# Fitting a minibinder to an archaeal RelE/ParE toxin

The starting design is an 85-residue helical minibinder that lays its third helix across the strands of its target, an archaeal RelE/ParE family toxin from a type II toxin-antitoxin system. Every structure and effect on binding here comes from computation, not experiment.

Target sequence: MTKYEIYLEHRAAKQLRRLRGEIQSRIVESLRILGEHGFTARLNIKKLRGYRNHYRLRIGEYRILFEFVRPRRIIVYAILHRRRAYSTDVDKAT

Starting design: MVEKLFNQVIEQSKEAAKKQSPKAVEKFYKDVRYYVEKAIKYKEKGDIEKLRKYYRKLVINVYIFHSAVGDDDVAFSIIYRALFQ

Predicted complex (target, then binder):
């Protein structure tokens, strides 16, 4: 029985599928840990500044944006590489 | 309402904009204006699902713009308050 239910919005699921196996596996494992143990210190999670119920999970050069929806739902809405130039892939990321 | 939120997002992004090409900045402003227009449209219609959709697009695009210049801690409270208060 998991502590939180993890849901990926369509765009986040698509972004995850396009990643290489190793980083993809690390992200999947981190999301599993988040679902089973919640906001544990094992995960590099920060609350997005000035933003209610929205968080960023950092894994290597990737940032996973998610929203916490009471009572137990975590909705991942983006999986983004940190150092992308805006003009190169913005249309694909949105 | 559109112009006010658009101008607030642009003002918040001024420092990141100084570190990007003019073409990247123009594309960002165009994208932000479009998503602000859509978010406000659906807020006024009471369409919460579409409002959240365009809110997420705004957040994602602003985050990408700032992260491209190494700013990983940009704040989104202005956008949230404008759309959900």
């Amino acid at each position: 029985m998991t502590k939180y239910e993890i849901y990926l919005e369509h765009r986040a699921a698509k972004q995850l599928r396009r990643l290489r196996g190793e980083i993809q596996s690390r992200i999947v494992e981190s999301l599993r840990i988040l679902g089973e143990h919640g906001f544990t210190a094992r995960l590099n999670i920060k609350k997005l500044r000035g933003y209610r119920n929205h968080y960023r999970l950092r894994i290597g050069e990737y940032r996973i944006l998610f929203e916490f929806v009471r009572p137990r739902r975590i909705i991942v809405y983006a999986i983004l590489h940190r150092r992308r130039a805006y003009s190169t892939d913005v249309d694909k990321a949105t | 309402m559109v112009e006010k939120l658009f101008n607030q997002v642009i003002e918040q992004s001024k420092e990141a904009a100084k570190k990007q090409s003019p073409k990247a900045v123009e594309k960002f402003y165009k994208d932000v204006r479009y998503y602000v227009e859509k978010a406000i449209k659906y807020k006024e219609k009471g369409d919460i699902e579409k409002l959240r959709k365009y809110y997420r697009k705004l957040v994602i695009n602003v985050y990408i713009f700032h992260s491209a210049v190494g700013d990983d801690d940009v704040a989104f409270s202005i956008i949230y308050r404008a759309l959900f208060q």

Along helix 3, the binder's R56 forms salt bridges with target E9 and E67, while I60, Y63 and I64 cover a hydrophobic patch around target L80. The following loop meets target R49 and its neighbours, helix 4 reaches target Y51, and helix 2 leans on target Y86. Swaps always refer to binder residues, and each round is compared with the parent sequence, the best design so far.

## The loop and the middle of helix 3

Q: Does A75→N, in the loop after helix 3, favour binding or disfavour it?

A: It strongly favours predicted binding, and the variant becomes the parent sequence. Asparagine rests against target R49, just as alanine does. Nearby, binder D73 gains a salt bridge to R49 and binder Y63 reaches target L48, although two salt bridges to target E67 disappear. The benefit may come from a better-seated loop.

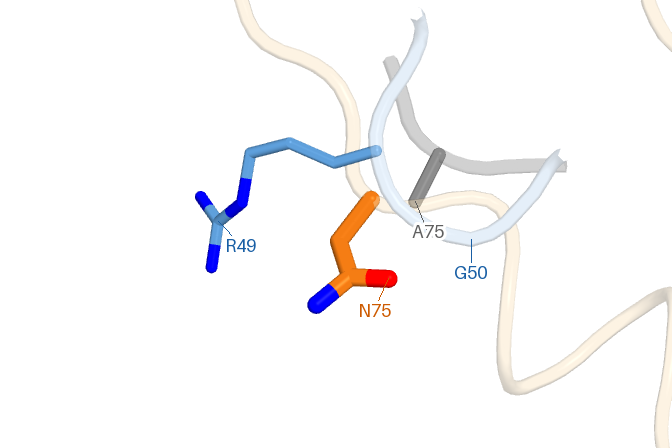
A75→N beside target R49 and G50, with the old side chain gray, the new one orange and target residues blue. Dashes in these pictures mark polar contacts in a single prediction; the text counts only contacts that most of the models share.

Q: Would I60→A with I64→D, both in helix 3, tighten or loosen the grip on the target?

A: Tighten it, the prediction says, and both swaps carry forward. Position 60 keeps target Y77 but lets go of T94, while position 64 keeps target L80 but leaves Y86 and V90. Binder R56 also regains its salt bridge to target E67. Less bulk may let the helix settle against the strands, though neither swap can take the credit alone.

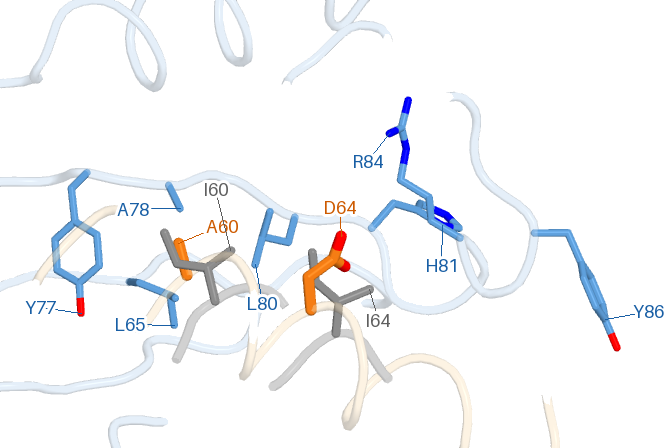
I60→A and I64→D among target residues including Y77, L80 and Y86.

## Helix 4 and the target's Y51

Q: Can a variant with Q20→V, in the loop after helix 1, and Y80→F, in helix 4, out-bind the parent sequence?

A: No, it is predicted to tie, so neither swap is kept. Valine gives up glutamine's faint contact with target A85 and Y86. Phenylalanine lies against target Y51 as tyrosine does, suggesting that the binder's hydroxyl matters little here.

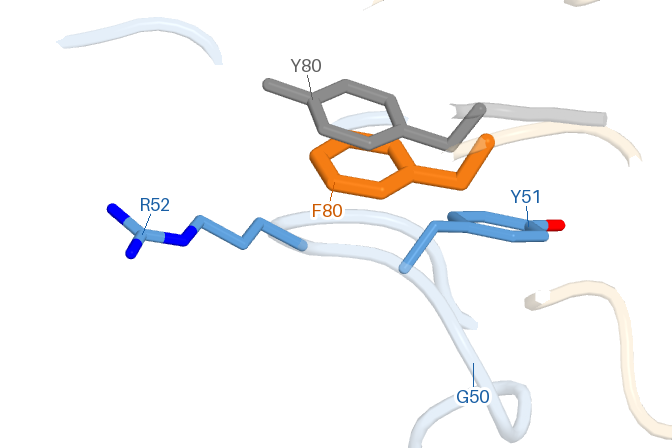
Y80→F beside target G50, Y51 and R52.

Q: Any binding penalty from the loop swap D73→T together with Y80→L?

A: Yes, a predicted penalty, and the parent sequence stands. Threonine cannot make aspartate's salt bridge and only grazes target R49. Leucine still meets target Y51, but without an aromatic ring. Either the missing charge or the missing ring could be responsible.

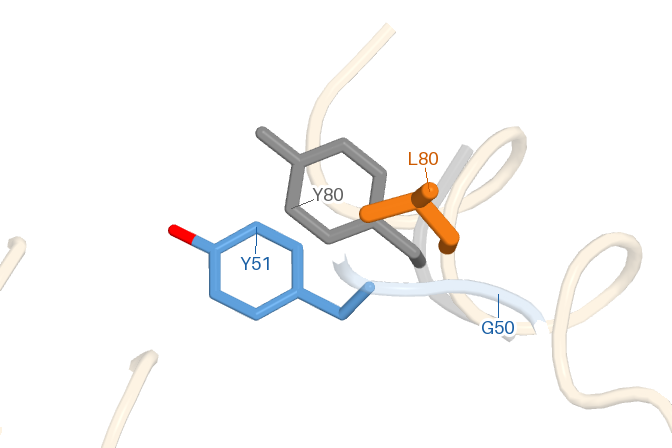
Y80→L beside target G50 and Y51.

## The charged patches on either side

Q: Do K53→M and R56→K, early in helix 3, favour binding or disfavour it?

A: They disfavour it in the model and are dropped. Methionine loses a glancing contact with target E9. Lysine at 56 keeps the salt bridges to target E9 and E67 but loses target I75, and binder V59 and A60 slip off target Y77. Positive charge alone may not replace arginine's broad, flat tip.

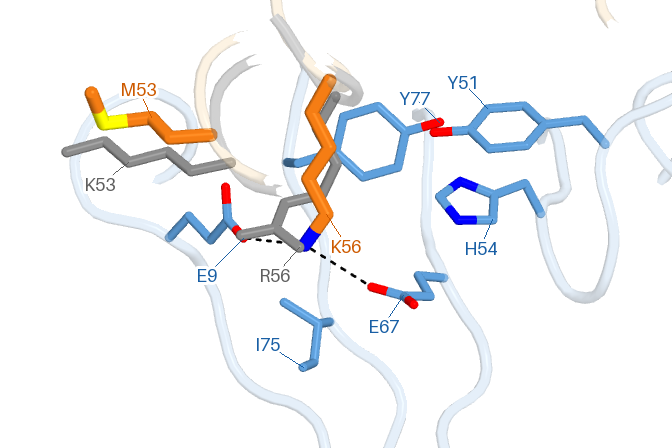
K53→M and R56→K near target E9, E67, I75 and Y77.

Q: Would the loop swaps D72→E and F76→S tighten or loosen the grip?

A: Neither, likely: computed binding is about level, and the parent sequence stays. The longer glutamate pairs with the target's own R56 as well as R63. Serine keeps the backbone hydrogen bond to target R49 and trades contact with target L48 for a hydrogen bond to Y51. Binder D73 loses its salt bridge, so gains and losses may cancel.

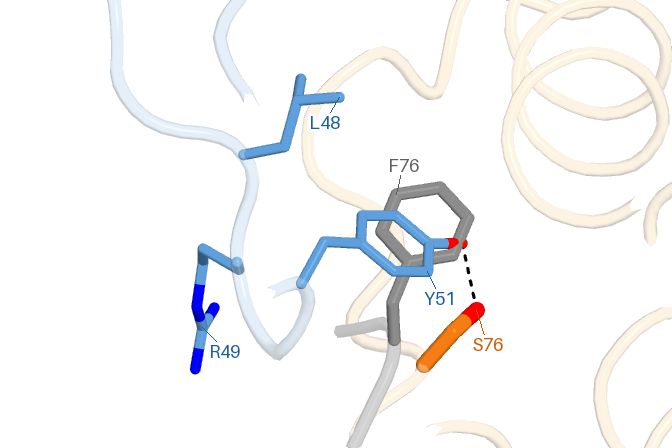
F76→S beside target L48, R49 and Y51.

Q: Can the Q20→F, R56→H variant out-bind the parent sequence?

A: No, it is predicted to fall far short and is set aside. Phenylalanine makes fuller contact than glutamine, settling against target Y86 and V90. Histidine, shorter than arginine and mostly neutral, replaces the salt bridges to target E9 and E67 with hydrogen bonds. The lost charge pairing is the likelier cause.

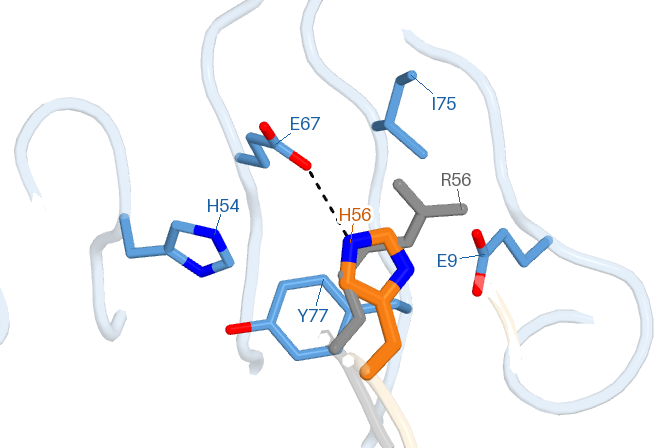
R56→H near target E9, E67 and Y77.

Q: Any binding penalty from A68→W, late in helix 3, with D73→E?

A: None is predicted, and no bonus either, so nothing carries forward. Where alanine only brushes target R82 and A85, tryptophan spreads over R84, A85 and Y86. Glutamate shifts position 73's salt bridge from target R49 to K46. Covering more surface does not necessarily improve a design.

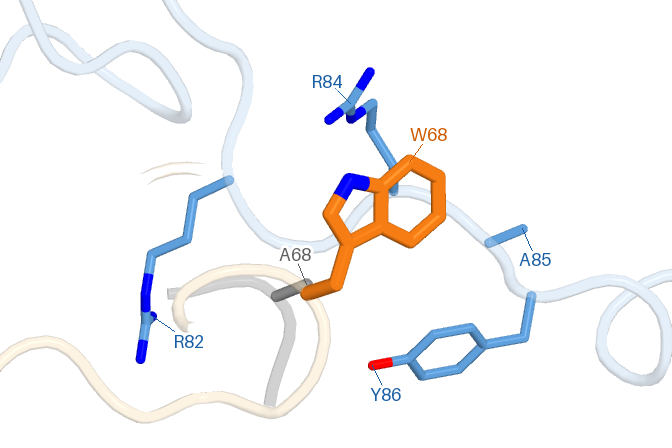
A68→W beside target R82, R84, A85 and Y86.

## Helix 3 against the target's strands

Q: Does D64→I, with V74→F in the loop, favour binding or disfavour it?

A: It strongly disfavours modelled binding, and the pair is dropped. Isoleucine keeps target L80 and regains Y86, while phenylalanine, like valine, hardly reaches target R49. Elsewhere, binder V59 leaves target Y77 and binder D73 loses its salt bridge. Those indirect losses may matter, since the swapped residues' own contacts do not explain the drop.

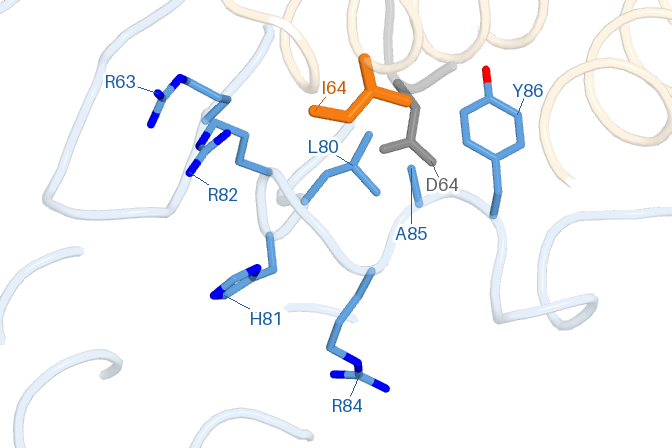
D64→I among target residues including L80, R82 and Y86.

Q: Would A60→I with N75→T tighten or loosen the grip?

A: Loosen it considerably, by prediction, so the parent sequence holds. Isoleucine reaches beyond target Y77 to A78 and L80, and threonine adds a hydrogen bond to the backbone of target R49. Yet binder Y55 loses target H54, and binder R56 no longer nestles against target E9 and I75. Bulk at 60 may unsettle its neighbours, though the loop swap could share the blame.

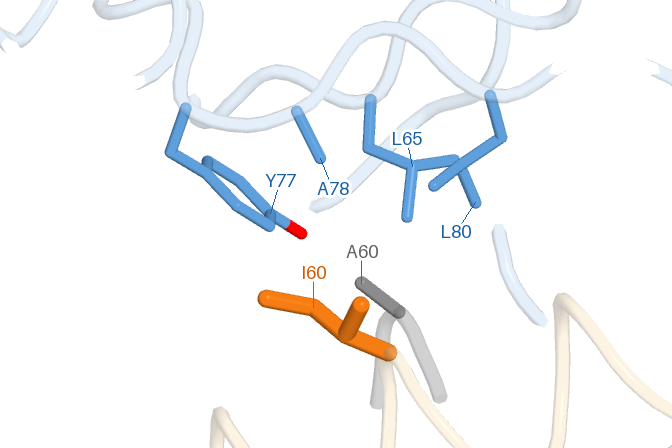
A60→I beside target L65, Y77, A78 and L80.

Q: Can a variant with Y63→D, in helix 3, and F76→S out-bind the parent sequence?

A: No, its computed binding falls short, and it is not kept. Tyrosine spans target L48, R56, R63 and L65, whereas aspartate retains only L65 and a salt bridge to R63. Serine turns to target Y51, losing L48 and the backbone bond to R49, and the whole binder shifts. Since F76→S appears in an earlier tie, suspicion leans toward the loss of tyrosine.

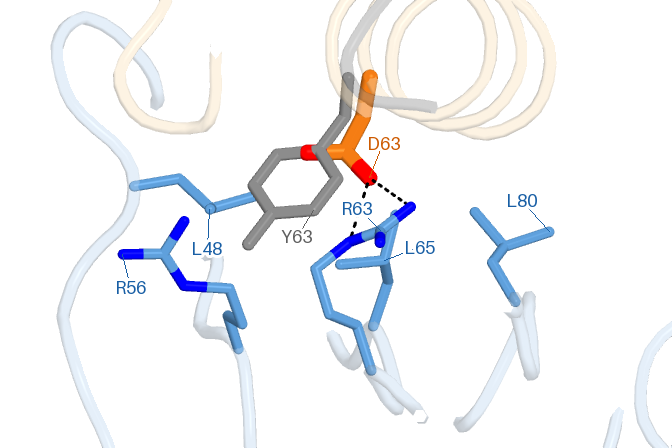
Y63→D among target L48, R56, R63, L65 and L80.

## Around the target's E9 and E67

Q: Any binding penalty from K27→Y, in helix 2, with R56→G?

A: Yes, a large predicted penalty, and both swaps are discarded. The variant cannot be placed reliably on the target, so its contacts are unknown. In the parent sequence K27 has no stable partner, while R56 engages target E9, E67, I75 and Y77. Glycine removes that side chain and tends to destabilise helices, making it the more plausible cause.

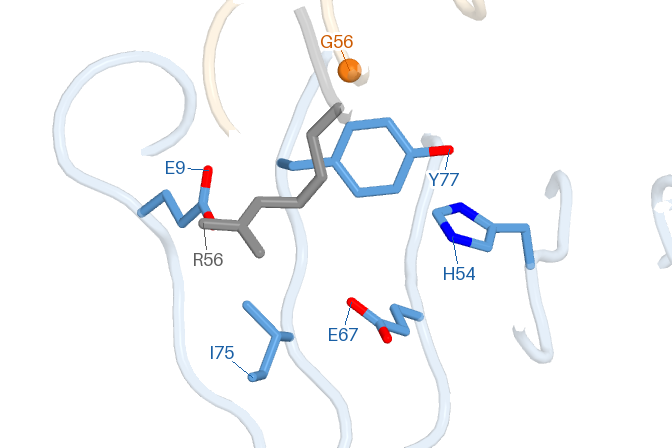
R56→G with target E9, E67, I75 and Y77.

Q: Do Q20→M and R56→V favour binding or disfavour it?

A: They are expected to disfavour it heavily, leaving the parent sequence unchanged. Methionine firms up the contact with target Y86. Valine still touches target Y77 but loses I75 and both salt bridges. A short hydrophobic side chain is probably a poor match for two glutamates.

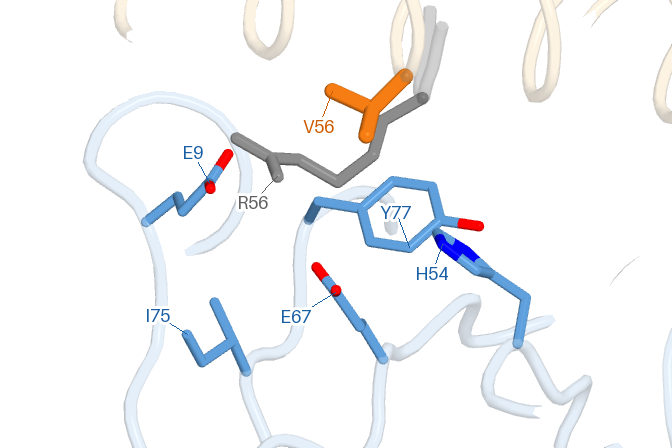
R56→V near target E9, E67, I75 and Y77.

Q: Would R56→K with F76→W tighten or loosen the grip?

A: Loosen it sharply in the model, so neither is kept. Lysine again preserves both salt bridges and loses target I75. Tryptophan keeps phenylalanine's contacts and also presses against target R49, but binder A60, D64 and N75 come away from target Y77, L80 and R49, respectively. Lysine now fares poorly with two different companions, suggesting that arginine's shape matters.

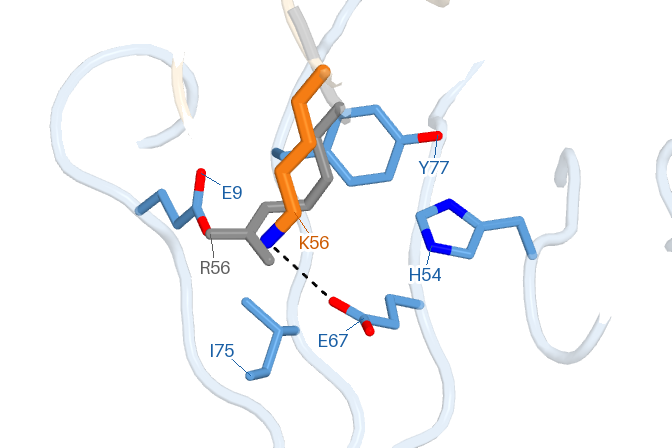
R56→K near target E9, H54, E67, I75 and Y77.

## The target's L80 and its arginine rim

Q: Can the D64→I, N75→D variant out-bind the parent sequence?

A: No, it ties in predicted binding and is not adopted. Isoleucine extends from target L80 to R82, A85 and Y86, while aspartate at 75 adds a salt bridge to target R49. That bridge might offset a cost of isoleucine, or V74→F might account for much of the earlier loss with D64→I. These pairings cannot settle which.

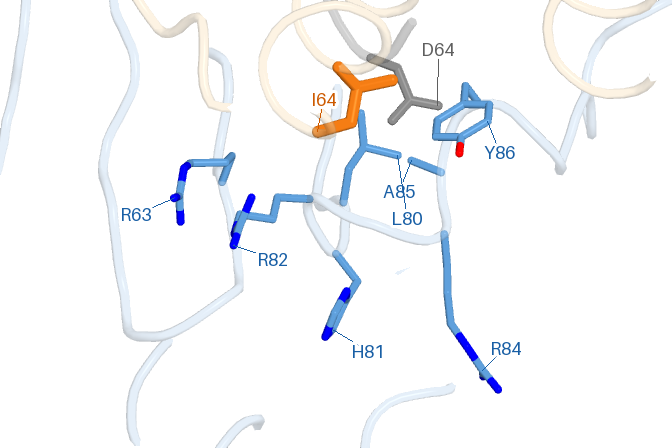
D64→I beside target L80, R82, A85 and Y86.

Q: Any binding penalty from S67→L, late in helix 3, with D72→E?

A: None; it's a predicted bonus, and both swaps join the parent sequence. Serine only skims target R82, whereas leucine fits against target R63, L80 and R82. Glutamate keeps the salt bridge to target R63 and adds R58. The pair plausibly suits both parts of arginine, with leucine meeting the hydrocarbon stalks and glutamate the charged tips, though neither swap is tested alone.

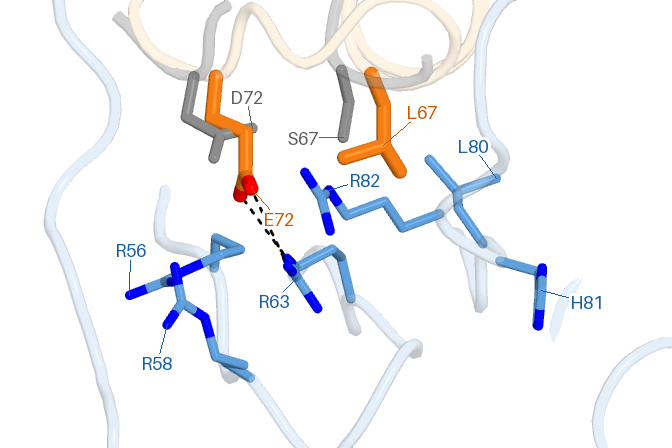
S67→L and D72→E among target residues including R58, R63, L80 and R82.

## The target's G50 loop and acidic patch

Q: Do Y29→K, in helix 2, and S77→Q, in helix 4, favour binding or disfavour it?

A: Neither, it seems from the prediction, so the parent sequence stays. Position 29 makes no lasting target contact with either side chain. Glutamine rests on target G50, which serine only brushes, but a glycine may offer too little surface to matter.

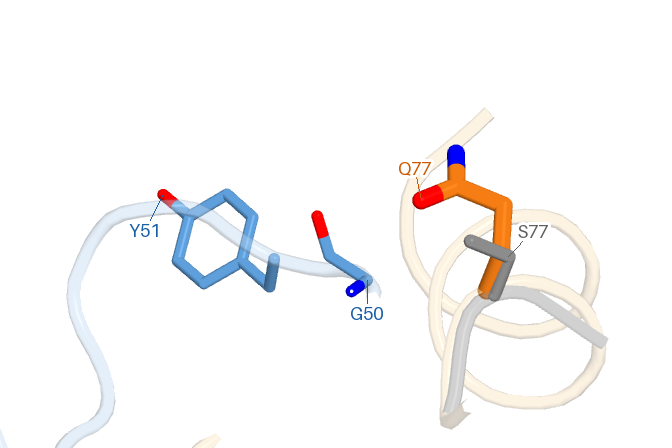
S77→Q beside target G50 and Y51.

Q: Would K19→H, in helix 1, with R56→D tighten or loosen the grip?

A: Loosen it greatly, as computed, and the pair is rejected. No dependable bound arrangement emerges, so there are no new contacts to read. K19 only grazes target A85 in the parent sequence, while aspartate at 56 would put a negative charge beside target E9 and E67. Repulsion replacing attraction is a reasonable explanation.

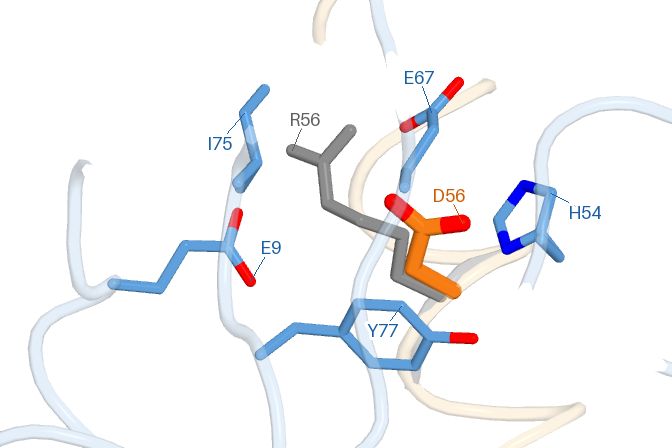
R56→D, laid onto the parent sequence's pose, near target E9, E67, I75 and Y77.

## What this target wants from a binder

The best design overall carries I60→A, I64→D, S67→L, D72→E and A75→N. Its interface is confidently modelled, and it is predicted to bind far better than the start.

Final design: MVEKLFNQVIEQSKEAAKKQSPKAVEKFYKDVRYYVEKAIKYKEKGDIEKLRKYYRKLVANVYDFHLAVGDEDVNFSIIYRALFQ

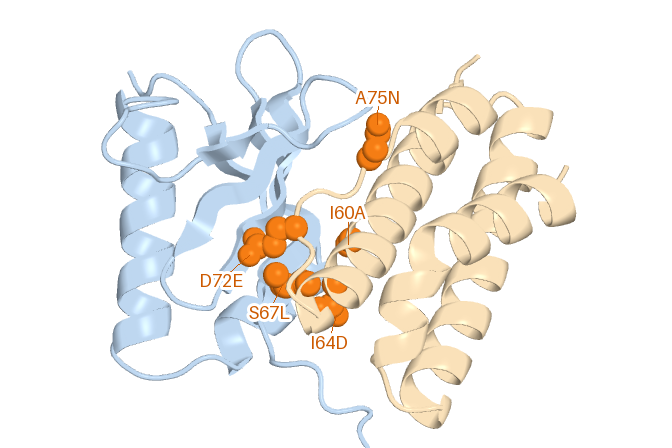
The whole final complex, with the target pale blue, the binder pale orange and side chains that differ from the start as orange spheres.

The predictions most consistently favour arginine at binder position 56, where it pairs with target E9 and E67 and lies against I75 and Y77. Every variant replacing it does worse, even with lysine, although each carries a second swap.

Further along helix 3, they favour a small alanine at 60 together with aspartate at 64, and a broad tyrosine at 63 over target L48 and L65. Leucine at 67 with glutamate at 72 appears to suit the arginines around target L80.

In the binder's loop, asparagine at 75 is the only swap with a predicted benefit shown in isolation. The favoured arrangement also keeps an acid at 73, a backbone hydrogen bond from 76 to target R49, and aromatic rings at 55 and 80 against target Y51.

The predictions argue against giving up binder R56, and suggest caution about adding bulk at 60 or removing the ring at 63. They give little reason to chase target Y86, since no variant that adds contact there comes out ahead.